# Fitting a minibinder to an arginine ABC transporter ATP-binding protein

An exposed β-strand poses a double chemical problem: its backbone needs hydrogen-bond partners, while the nonpolar side chains above and below it need cover from water. This site on the arginine ABC transporter ATP-binding protein from Pseudomonadota offers two such strands, bordered by loops rich in polar residues. The starting minibinder places its fourth strand between them and lays a helix across the neighboring surface.

Target sequence: MACPSIDAKSRQINAIRQRVSMVFQRFNLFPHRTALENVMEGPVHVKGESVAQATARAKDLLASVGLAEKTQHYPRQLSGGQQQRVAIARALAMEPEAILFDEPTSALDPELVGEVLSVMRALADKGMTMVVVTHEMDFARSVSDRTLFLDGGRIAEQGPSRDVLTQPKNERVRDFLKRVTHAESLTS

Starting binder sequence: MKIDSVERVSDYKMKLKKGNFEVELAFKKKKGKSNVYVLALLSGEDAKVFLERLSEALEKKLKEQ

Predicted structure:
């Protein structure tokens, strides 16, 4: 027979902690803390993990986003792409049920975009539920299940990504896809 | 942009409604499948407002019973 008090504490802890993490276009890292400390903040101060436990897991998370050698760097010592990957590791440290990304690459220099998208692809491959606001349609084609096109706060078109990204019916959607993908073949 | 409702369909699925629009979001890993939804804005509207309202709706539903 299950112990109600233990179940109630688990549910209360989950209700206090955010189960939906957000990654913004701006990184919002603590500038006076290292990458490691930024990733540890939630686990230690919100989830109550020991410093030793949080440190070990934060190092693993930073390694998983390609930053194993940057744990002791401060945000000012990191590129925008590296800072965004720290922000992703920080979001993952909370063990979320879903992550919402708000234009995670749109403020990055073009040469840094690929490294952030590669991390996001790896999360998608592991089954992370993600809602991604982006203009990166190669990413959408490669990993997304459904795509929604909004125009003025209304749905212009939506459906399975392979359908709407290759055979868009809405004229505004067709024009959008040509602009952001250089109008290359949607079947190549 | 305002989300009309969020309904929990199962332990692992939520249904979002906005006007005539409905979408299901699955929150659990399934073998060989990703649960990735892309939102593309055709105009200069603020994606932050939509994501904040989506986050609020999901958080509210996750806090219920």
């Amino acid at each position: 027979m299950a112990c109600p008090s233990i179940d109630a504490k688990s549910r209360q802890i989950n209700a206090i902690r955010q189960r939906v993490s957000m990654v913004f276009q701006r990184f919002n890292l603590f500038p006076h803390r290292t990458a490691l400390e930024n990733v540890m903040e939630g686990p230690v101060h919100v989830k109550g993990e020991s410093v030793a436990q949080a440190t070990a897991r934060a190092k693993d998370l930073l390694a998983s986003v390609g930053l194993a050698e940057k744990t002791q760097h401060y945000p000012r010592q990191l590129s925008g792409g590296q800072q965004q990957r720290v922000a992703i590791a920080r979001a993952l440290a909370m063990e979320p049920e879903a992550i919402l990304f708000d234009e995670p690459t749109s403020a990055l220099d073009p040469e840094l975009v690929g490294e952030v998208l590669s991390v996001m692809r790896a999360l998608a491959d592991k089954g992370m539920t993600m809602v991604v606001v982006t203009h990166e349609m190669d990413f959408a084609r490669s990993v997304s299940d459904r795509t929604l096109f909004l125009d003025g706060g209304r749905i212009a078109e939506q459906g399975p990504s392979r359908d709407v990204l290759t055979q868009p019916k809405n004229e505004r959607v067709r024009d959008f896809l040509k602009r952001v993908t250089h109008a290359e073949s949607l079947t190549s | 942009m305002k989300i009309d409702s969020v309904e929990r369909v199962s332990d692992y699925k939520m249904k979002l409604k906005k006007g005539n629009f409905e979408v299901e979001l699955a929150f659990k890993k399934k073998k060989g499948k990703s649960n990735v939804y892309v939102l593309a804005l055709l105009s200069g509207e603020d994606a932050k407002v939509f994501l904040e309202r989506l986050s609020e709706a999901l958080e509210k539903k996750l806090k219920e019973q």

All structures here are predictions, and each outcome comes from comparing computed interfaces, with nothing measured. Every variant is made from the running best and judged against it.

## K18->I

Binder K18, on the second strand, only grazes target G153. With isoleucine in its place, predicted affinity rises.

I18 rests against target I155, while binder V38 loses its contact with target F139. A branched hydrocarbon probably suits the nonpolar I155 better than a flexible, charged lysine does. The mutation is carried forward.

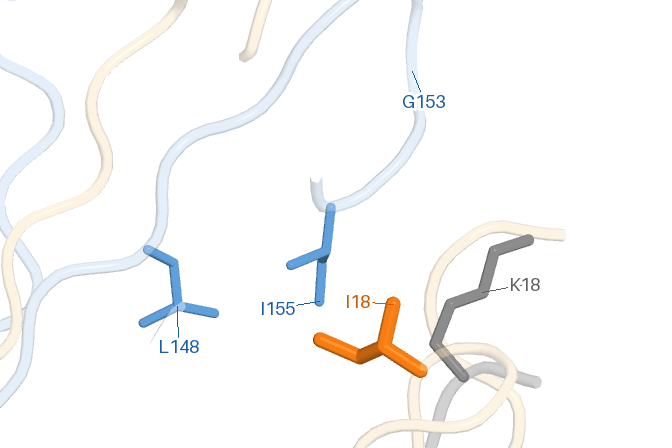
K18->I near target L148, G153 and I155, with the old side chain gray, the new one orange and target residues blue. Dashes in these pictures mark polar contacts in a single prediction; some don't hold up in repeat predictions, and the text doesn't count them.

## L41->N

Binder L41, in the loop after the fourth strand, touches target V133 and L150, and its backbone hydrogen-bonds to target H135. Asparagine here makes the modelled interaction stronger.

N41 lies against target F149 and F176 and hydrogen-bonds to the backbone of target L150. Its neighbor, binder L42, gives up its own backbone bond to L150 and its contact with F149, and now meets V133. The loop seems to redistribute its work, with asparagine satisfying a backbone group while the remaining leucine covers nonpolar surface. N41 joins I18 in the running best.

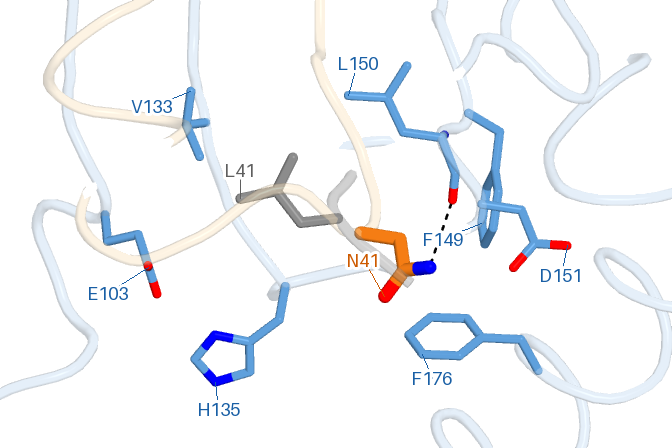
L41->N among target V133, H135, F149, L150 and F176.

## A47->E

Binder A47, early in the helix, sets its methyl group against target V133. When it becomes glutamate, predicted affinity falls sharply.

E47 still touches V133, but binder N41 loses its target contacts and binder L42 returns to target F149 and the L150 backbone. A larger, charged group beside valine probably fits poorly and disturbs the adjacent loop. A47 stays.

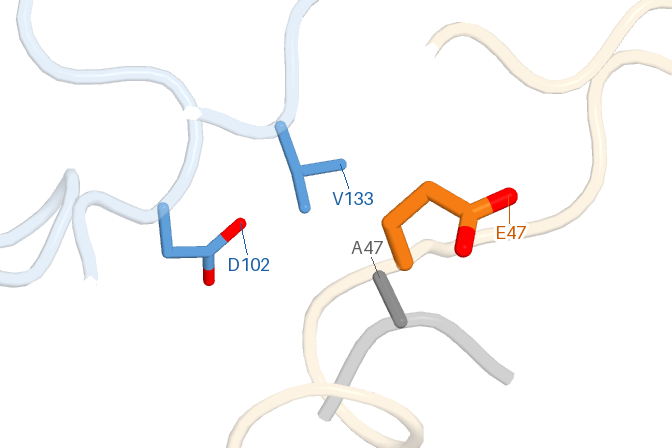
A47->E beside target D102 and V133.

## L51->H

One helical turn along, binder L51 contacts target L100, D102 and V133. Substituting histidine leaves the modelled interaction much weaker.

The binder can no longer be placed reliably, so there are no new contacts to interpret. A flat, polar ring may be a poor replacement for leucine on this largely aliphatic surface. The running best keeps L51.

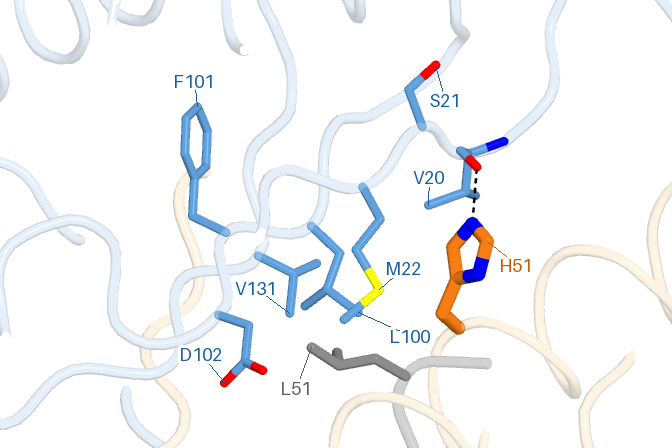
L51->H with target M22, L100, D102 and V131.

## N35->T

Binder N35, just before the fourth strand, touches target T129 and hydrogen-bonds to the backbone of target G127, while its own backbone bonds to target M130 and D145. With threonine, predicted affinity falls.

T35 retains the bonds made by its backbone but reaches neither G127 nor T129, and binder S34 loses its hydrogen bond to D145. Threonine is also polar, but it probably lacks the reach and geometry of the amide. N35 is retained.

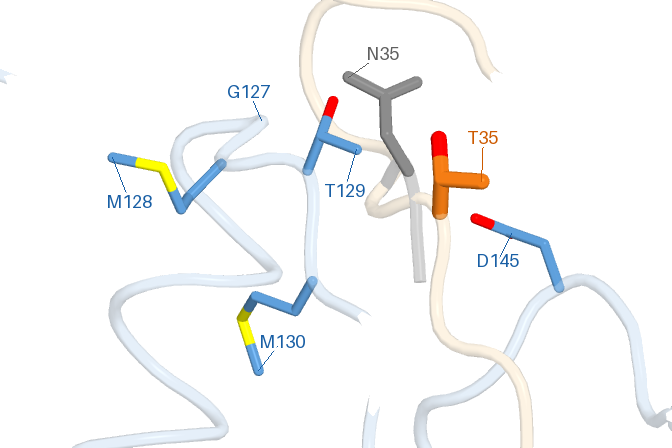
N35->T near target G127, T129, M130 and D145.

## A40->M

At the end of the fourth strand, binder A40 touches target F149 and pairs with the backbone of target L148 and L150. Methionine leaves predicted affinity about the same.

M40 keeps these contacts and extends to target M137 and T147, while binder N35 loses its bond to target G127. There appears to be room for a longer side chain, yet the added contact brings no net benefit. The mutation is not carried forward.

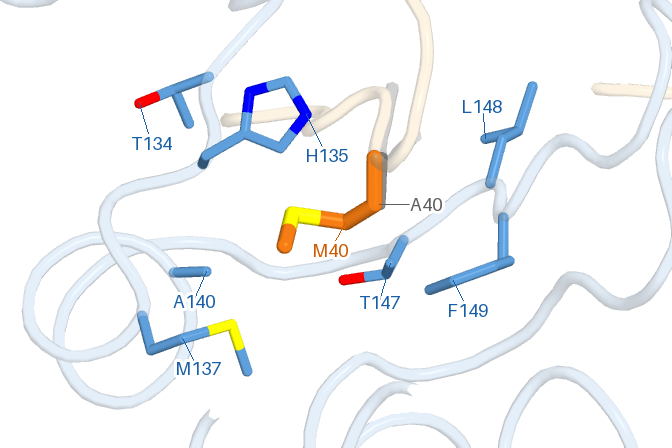
A40->M with target M137, T147, L148 and F149.

## V36->P

Binder V36 begins the fourth strand, nestled among target A124, M130, V143 and S144, with backbone hydrogen bonds to target D145 and R146. On changing it to proline, the modelled interaction gets far weaker.

No dependable arrangement of the complex emerges. Proline has no backbone NH to donate and its ring restricts the chain's shape, so disrupted strand pairing is the likely cause. V36 remains.

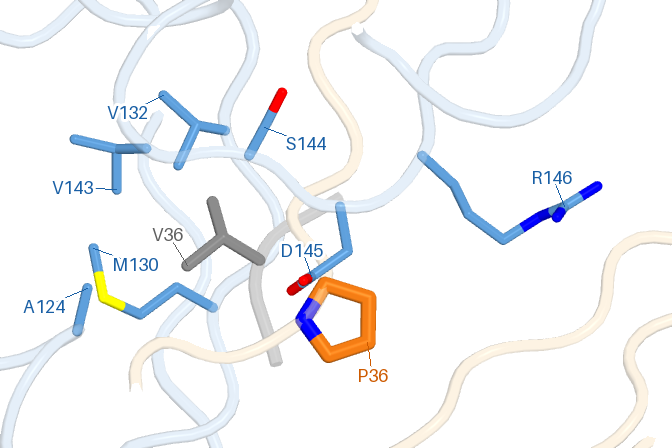
V36->P laid onto the earlier design's pose, with target A124, M130, V143, D145 and R146.

## L51->F

This variant puts phenylalanine in place of binder L51, the helix residue facing target L100, D102 and V133. Predicted affinity falls steeply.

F51 keeps those partners and adds target M22, F101 and V131. Elsewhere, binder A26 loses its backbone bond to target T129, binder F27 leaves target E97, and binder S34 changes partners. The bulky ring may gain its local contacts by shifting the rest of the binder, a reminder that touching more residues need not mean fitting better. Leucine stays.

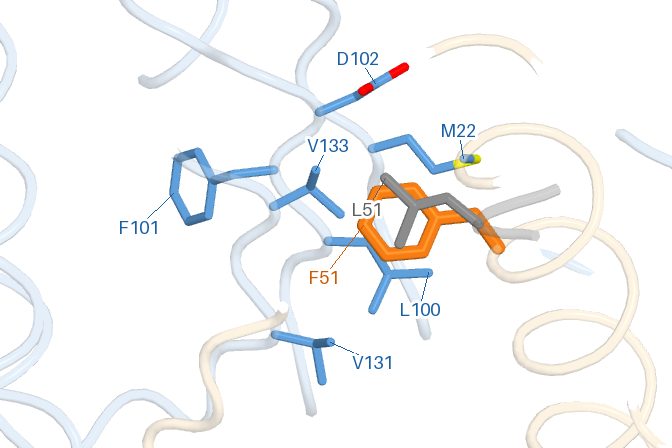
L51->F among target M22, L100, F101, D102, V131 and V133.

## F27->W

Binder F27, in the loop after the third strand, lies against target E97, A98 and T129. The modelled interaction gets weaker with tryptophan.

W27 gains a hydrogen bond to E97 but loses contact with A98, and the bond from binder N35 to target G127 disappears. The larger ring probably sits less snugly, at a cost the new bond does not repay. F27 is kept.

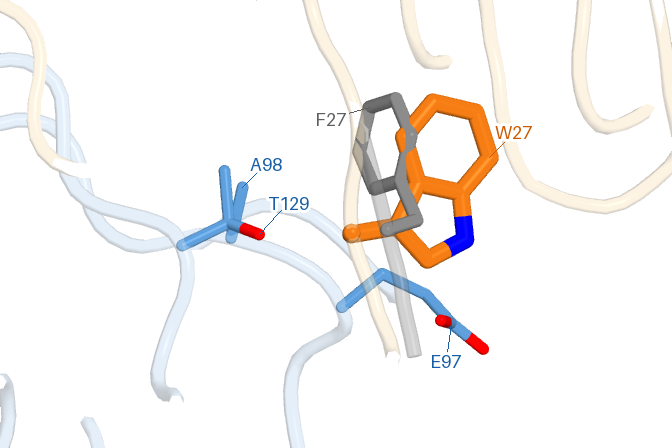
F27->W beside target E97, A98 and T129.

## L42->I

Binder L42, in the loop leading to the helix, touches target V133 and L150. Exchanging it for isoleucine leaves the modelled interaction essentially unchanged.

I42 meets the same partners, which suggests that this spot accepts either branching pattern in a nonpolar side chain of this size. The running best retains leucine.

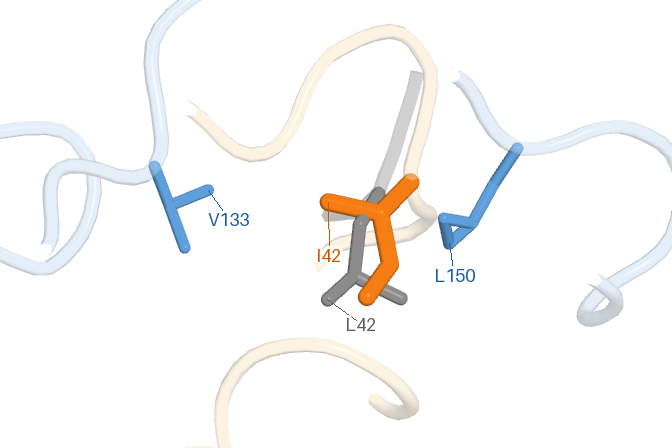
L42->I with target V133 and L150.

## V38->R and E59->M

Binder V38, midway along the fourth strand, touches target T134, A140 and S144 and pairs with the backbone of target R146 and L148. Binder E59, on the helix, contacts target Q18, R19 and V20, hydrogen-bonding to the backbone of R19 and V20. With arginine at 38 and methionine at 59, predicted affinity falls a long way.

R38 preserves the strand pairing, bonds to the T134 backbone and trades S144 for target F139. M59 still touches Q18 and V20 but makes no hydrogen bonds. Confining a large charged group could be costly, as could losing the glutamate's bonds, and this variant cannot separate the two. Neither mutation is kept.

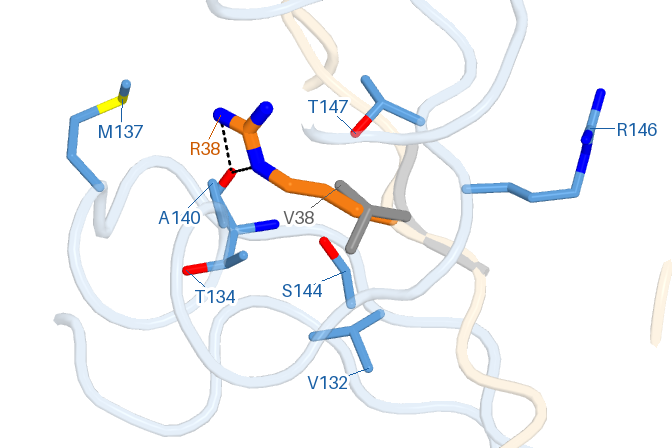
V38->R near target T134, A140, S144 and R146.

## S34->Y

Binder S34, a loop residue, touches target A124 and hydrogen-bonds to target D145 and the backbone of target V143. Predicted affinity holds roughly steady with tyrosine.

Y34 loses these interactions and merely brushes D145. The serine's bonds may therefore add little, perhaps because water can replace them. The running best is unchanged.

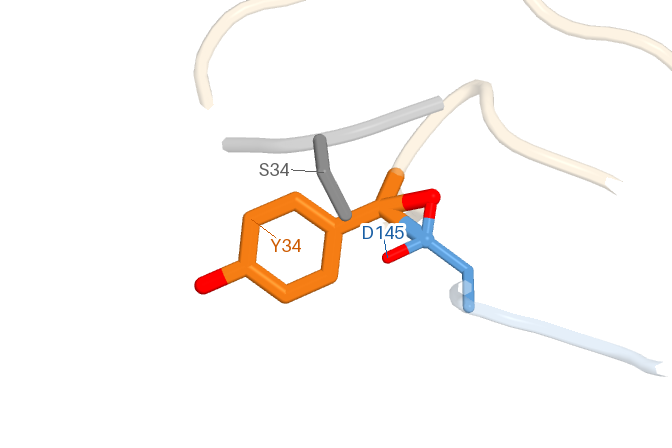
S34->Y beside target D145, with the old binder laid onto the new pose.

## L39->N and L42->I

Binder L39, on the fourth strand, contacts target V131, V133 and L148 and pairs with the backbone of target V132. Binder L42 covers target V133 and L150. Changing them to asparagine and isoleucine, respectively, makes the modelled interaction much weaker.

The predicted placement is too uncertain to yield contacts. Since L42->I alone makes little difference, L39->N is the likelier cause: it puts a polar amide among hydrocarbon side chains that offer it no hydrogen bonds. Both leucines stay.

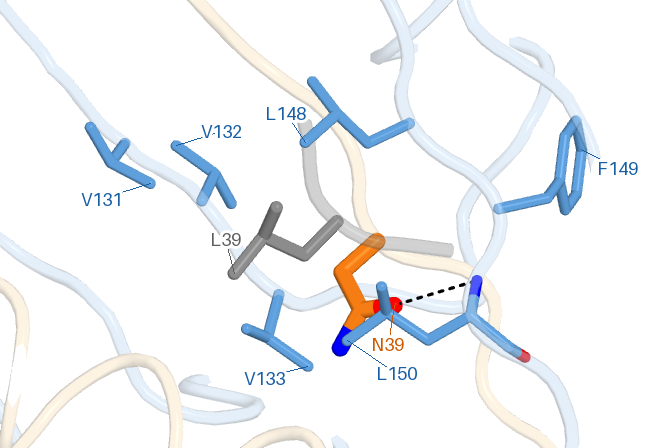
L39->N among target V131, V132, V133 and L148.

## L39->F and L51->A

Binder L39 and L51 both touch target V133, the first alongside target V131 and L148, the second alongside target L100 and D102. With phenylalanine at 39 and alanine at 51, predicted affinity falls markedly.

The prediction settles on no trustworthy binding geometry. The ring may crowd the strand, the alanine may leave a hollow under the helix, or both. Neither mutation is tested alone, and neither is carried forward.

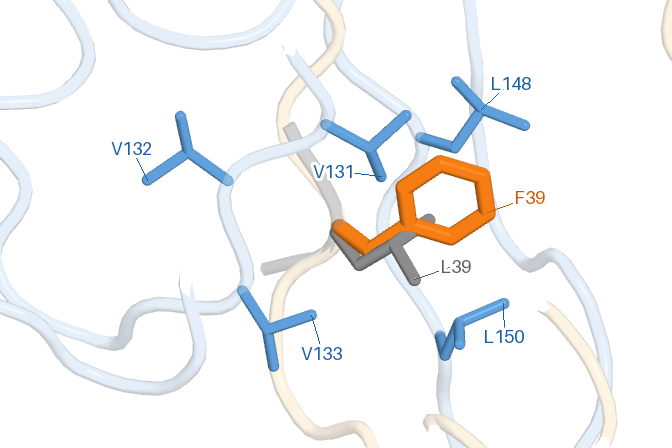
L39->F with target V131, V133, L148 and L150.

## A47->M

Here methionine replaces binder A47, the small helix residue against target V133. The modelled interaction gets far weaker.

The binder's position on the target becomes uncertain. Because uncharged methionine and charged glutamate both do badly, limited space is a better shared explanation than charge. Alanine is retained.

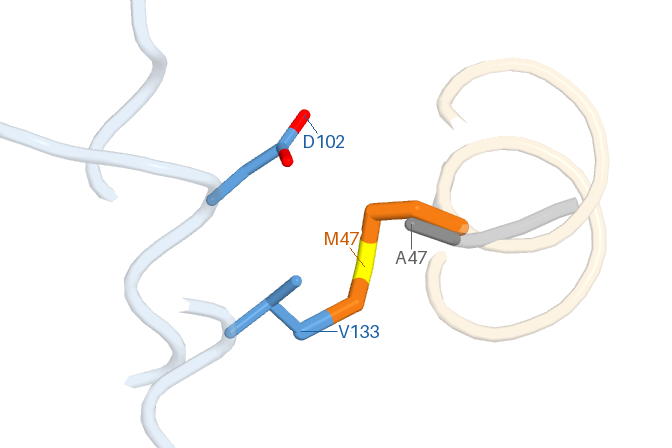
A47->M beside target D102 and V133.

## E59->D

Binder E59 lies along target Q18, R19 and V20, bonding to the backbone there. Shortening it to aspartate has little effect on predicted affinity.

D59 keeps a hydrogen bond to the R19 backbone and a contact with V20. A shorter carboxylate seems adequate, so the glutamate's full set of contacts is probably unnecessary. The running best keeps E59.

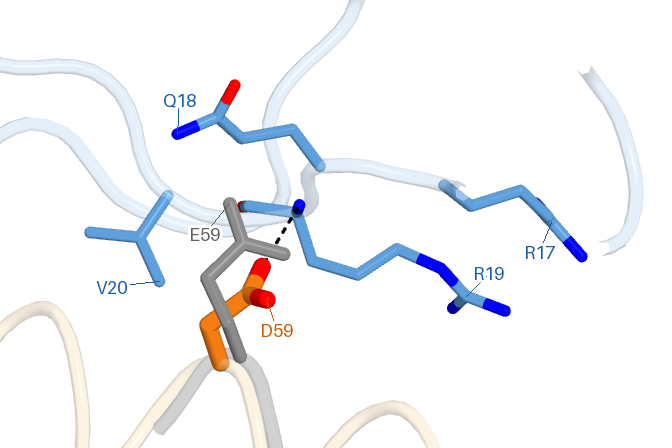
E59->D near target R17, Q18, R19 and V20.

## F21->Q and S55->A

Binder F21, on the third strand, touches target I155 and Q158, while binder S55, on the helix, touches target M22. With glutamine at 21 and alanine at 55, predicted affinity rises.

Q21 stays against I155 and hydrogen-bonds to its backbone, and A55 contacts target R17 as well as M22. Binder E22 gains a backbone bond to Q158 and binder M1 reaches target R154, although binder I18 no longer touches I155. Glutamine may satisfy an exposed backbone group, and alanine may steady the helix while suiting the nonpolar M22. The credit cannot be divided, and both mutations are carried forward.

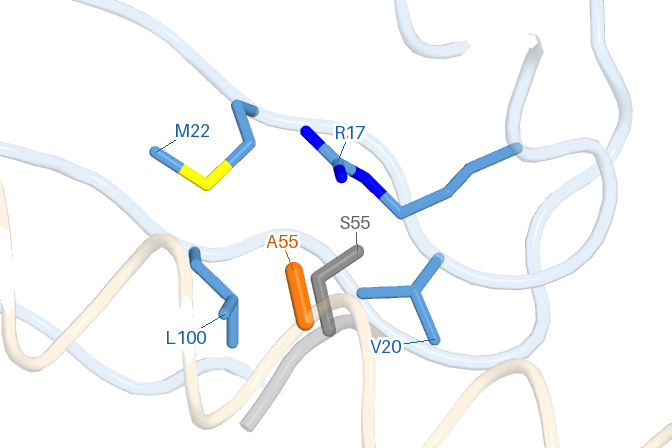
S55->A with target R17, V20, M22 and L100.

## K18->I, F21->Q, L41->N and S55->A together

The best design overall carries these four mutations, and its modelled interaction is far stronger than that of the start, with a confidently predicted interface.

Final binder sequence: MKIDSVERVSDYKMKLKIGNQEVELAFKKKKGKSNVYVLANLSGEDAKVFLERLAEALEKKLKEQ

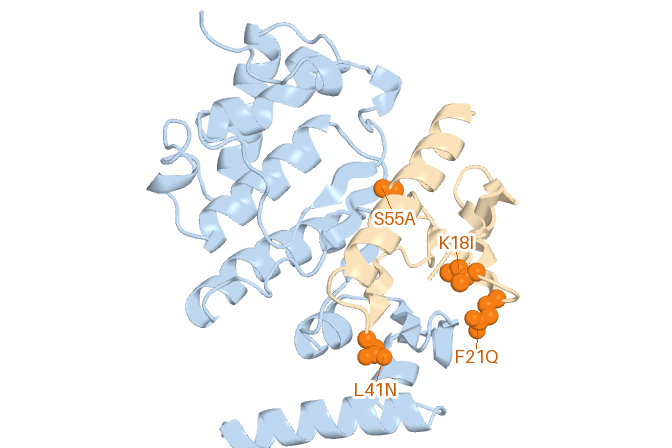
The whole final complex, with the target pale blue, the binder pale orange and the side chains that differ from the start as orange spheres.

The predictions favor a binder whose residues 35 to 40 pair with target backbone on both sides, along M130 to V132 and D145 to L150. Valine at binder positions 36 and 38 and leucine at 39 supply the nonpolar cover. Proline at 36 is strongly disfavored, as are the variants containing R38, N39 or F39, though each of those three comes with a second mutation.

On the binder's helix, the predictions favor close matching of size: alanine at 47 against target V133, and leucine at 51 against target L100 and V133. Longer side chains at 47 and rings at 51 are best avoided.

Around this core, the favored binder has amides that reach target backbone at 35 and 41, phenylalanine over tryptophan at 27, and isoleucine over lysine at 18, with Q21 and A55 supported as a pair. Binder positions 34, 40, 42 and 59 tolerate the single mutations tried. Across the site, predicted affinity gains nothing from bulk alone, and is best served by intact strand pairing, snug nonpolar side chains and polar groups that have a partner within reach.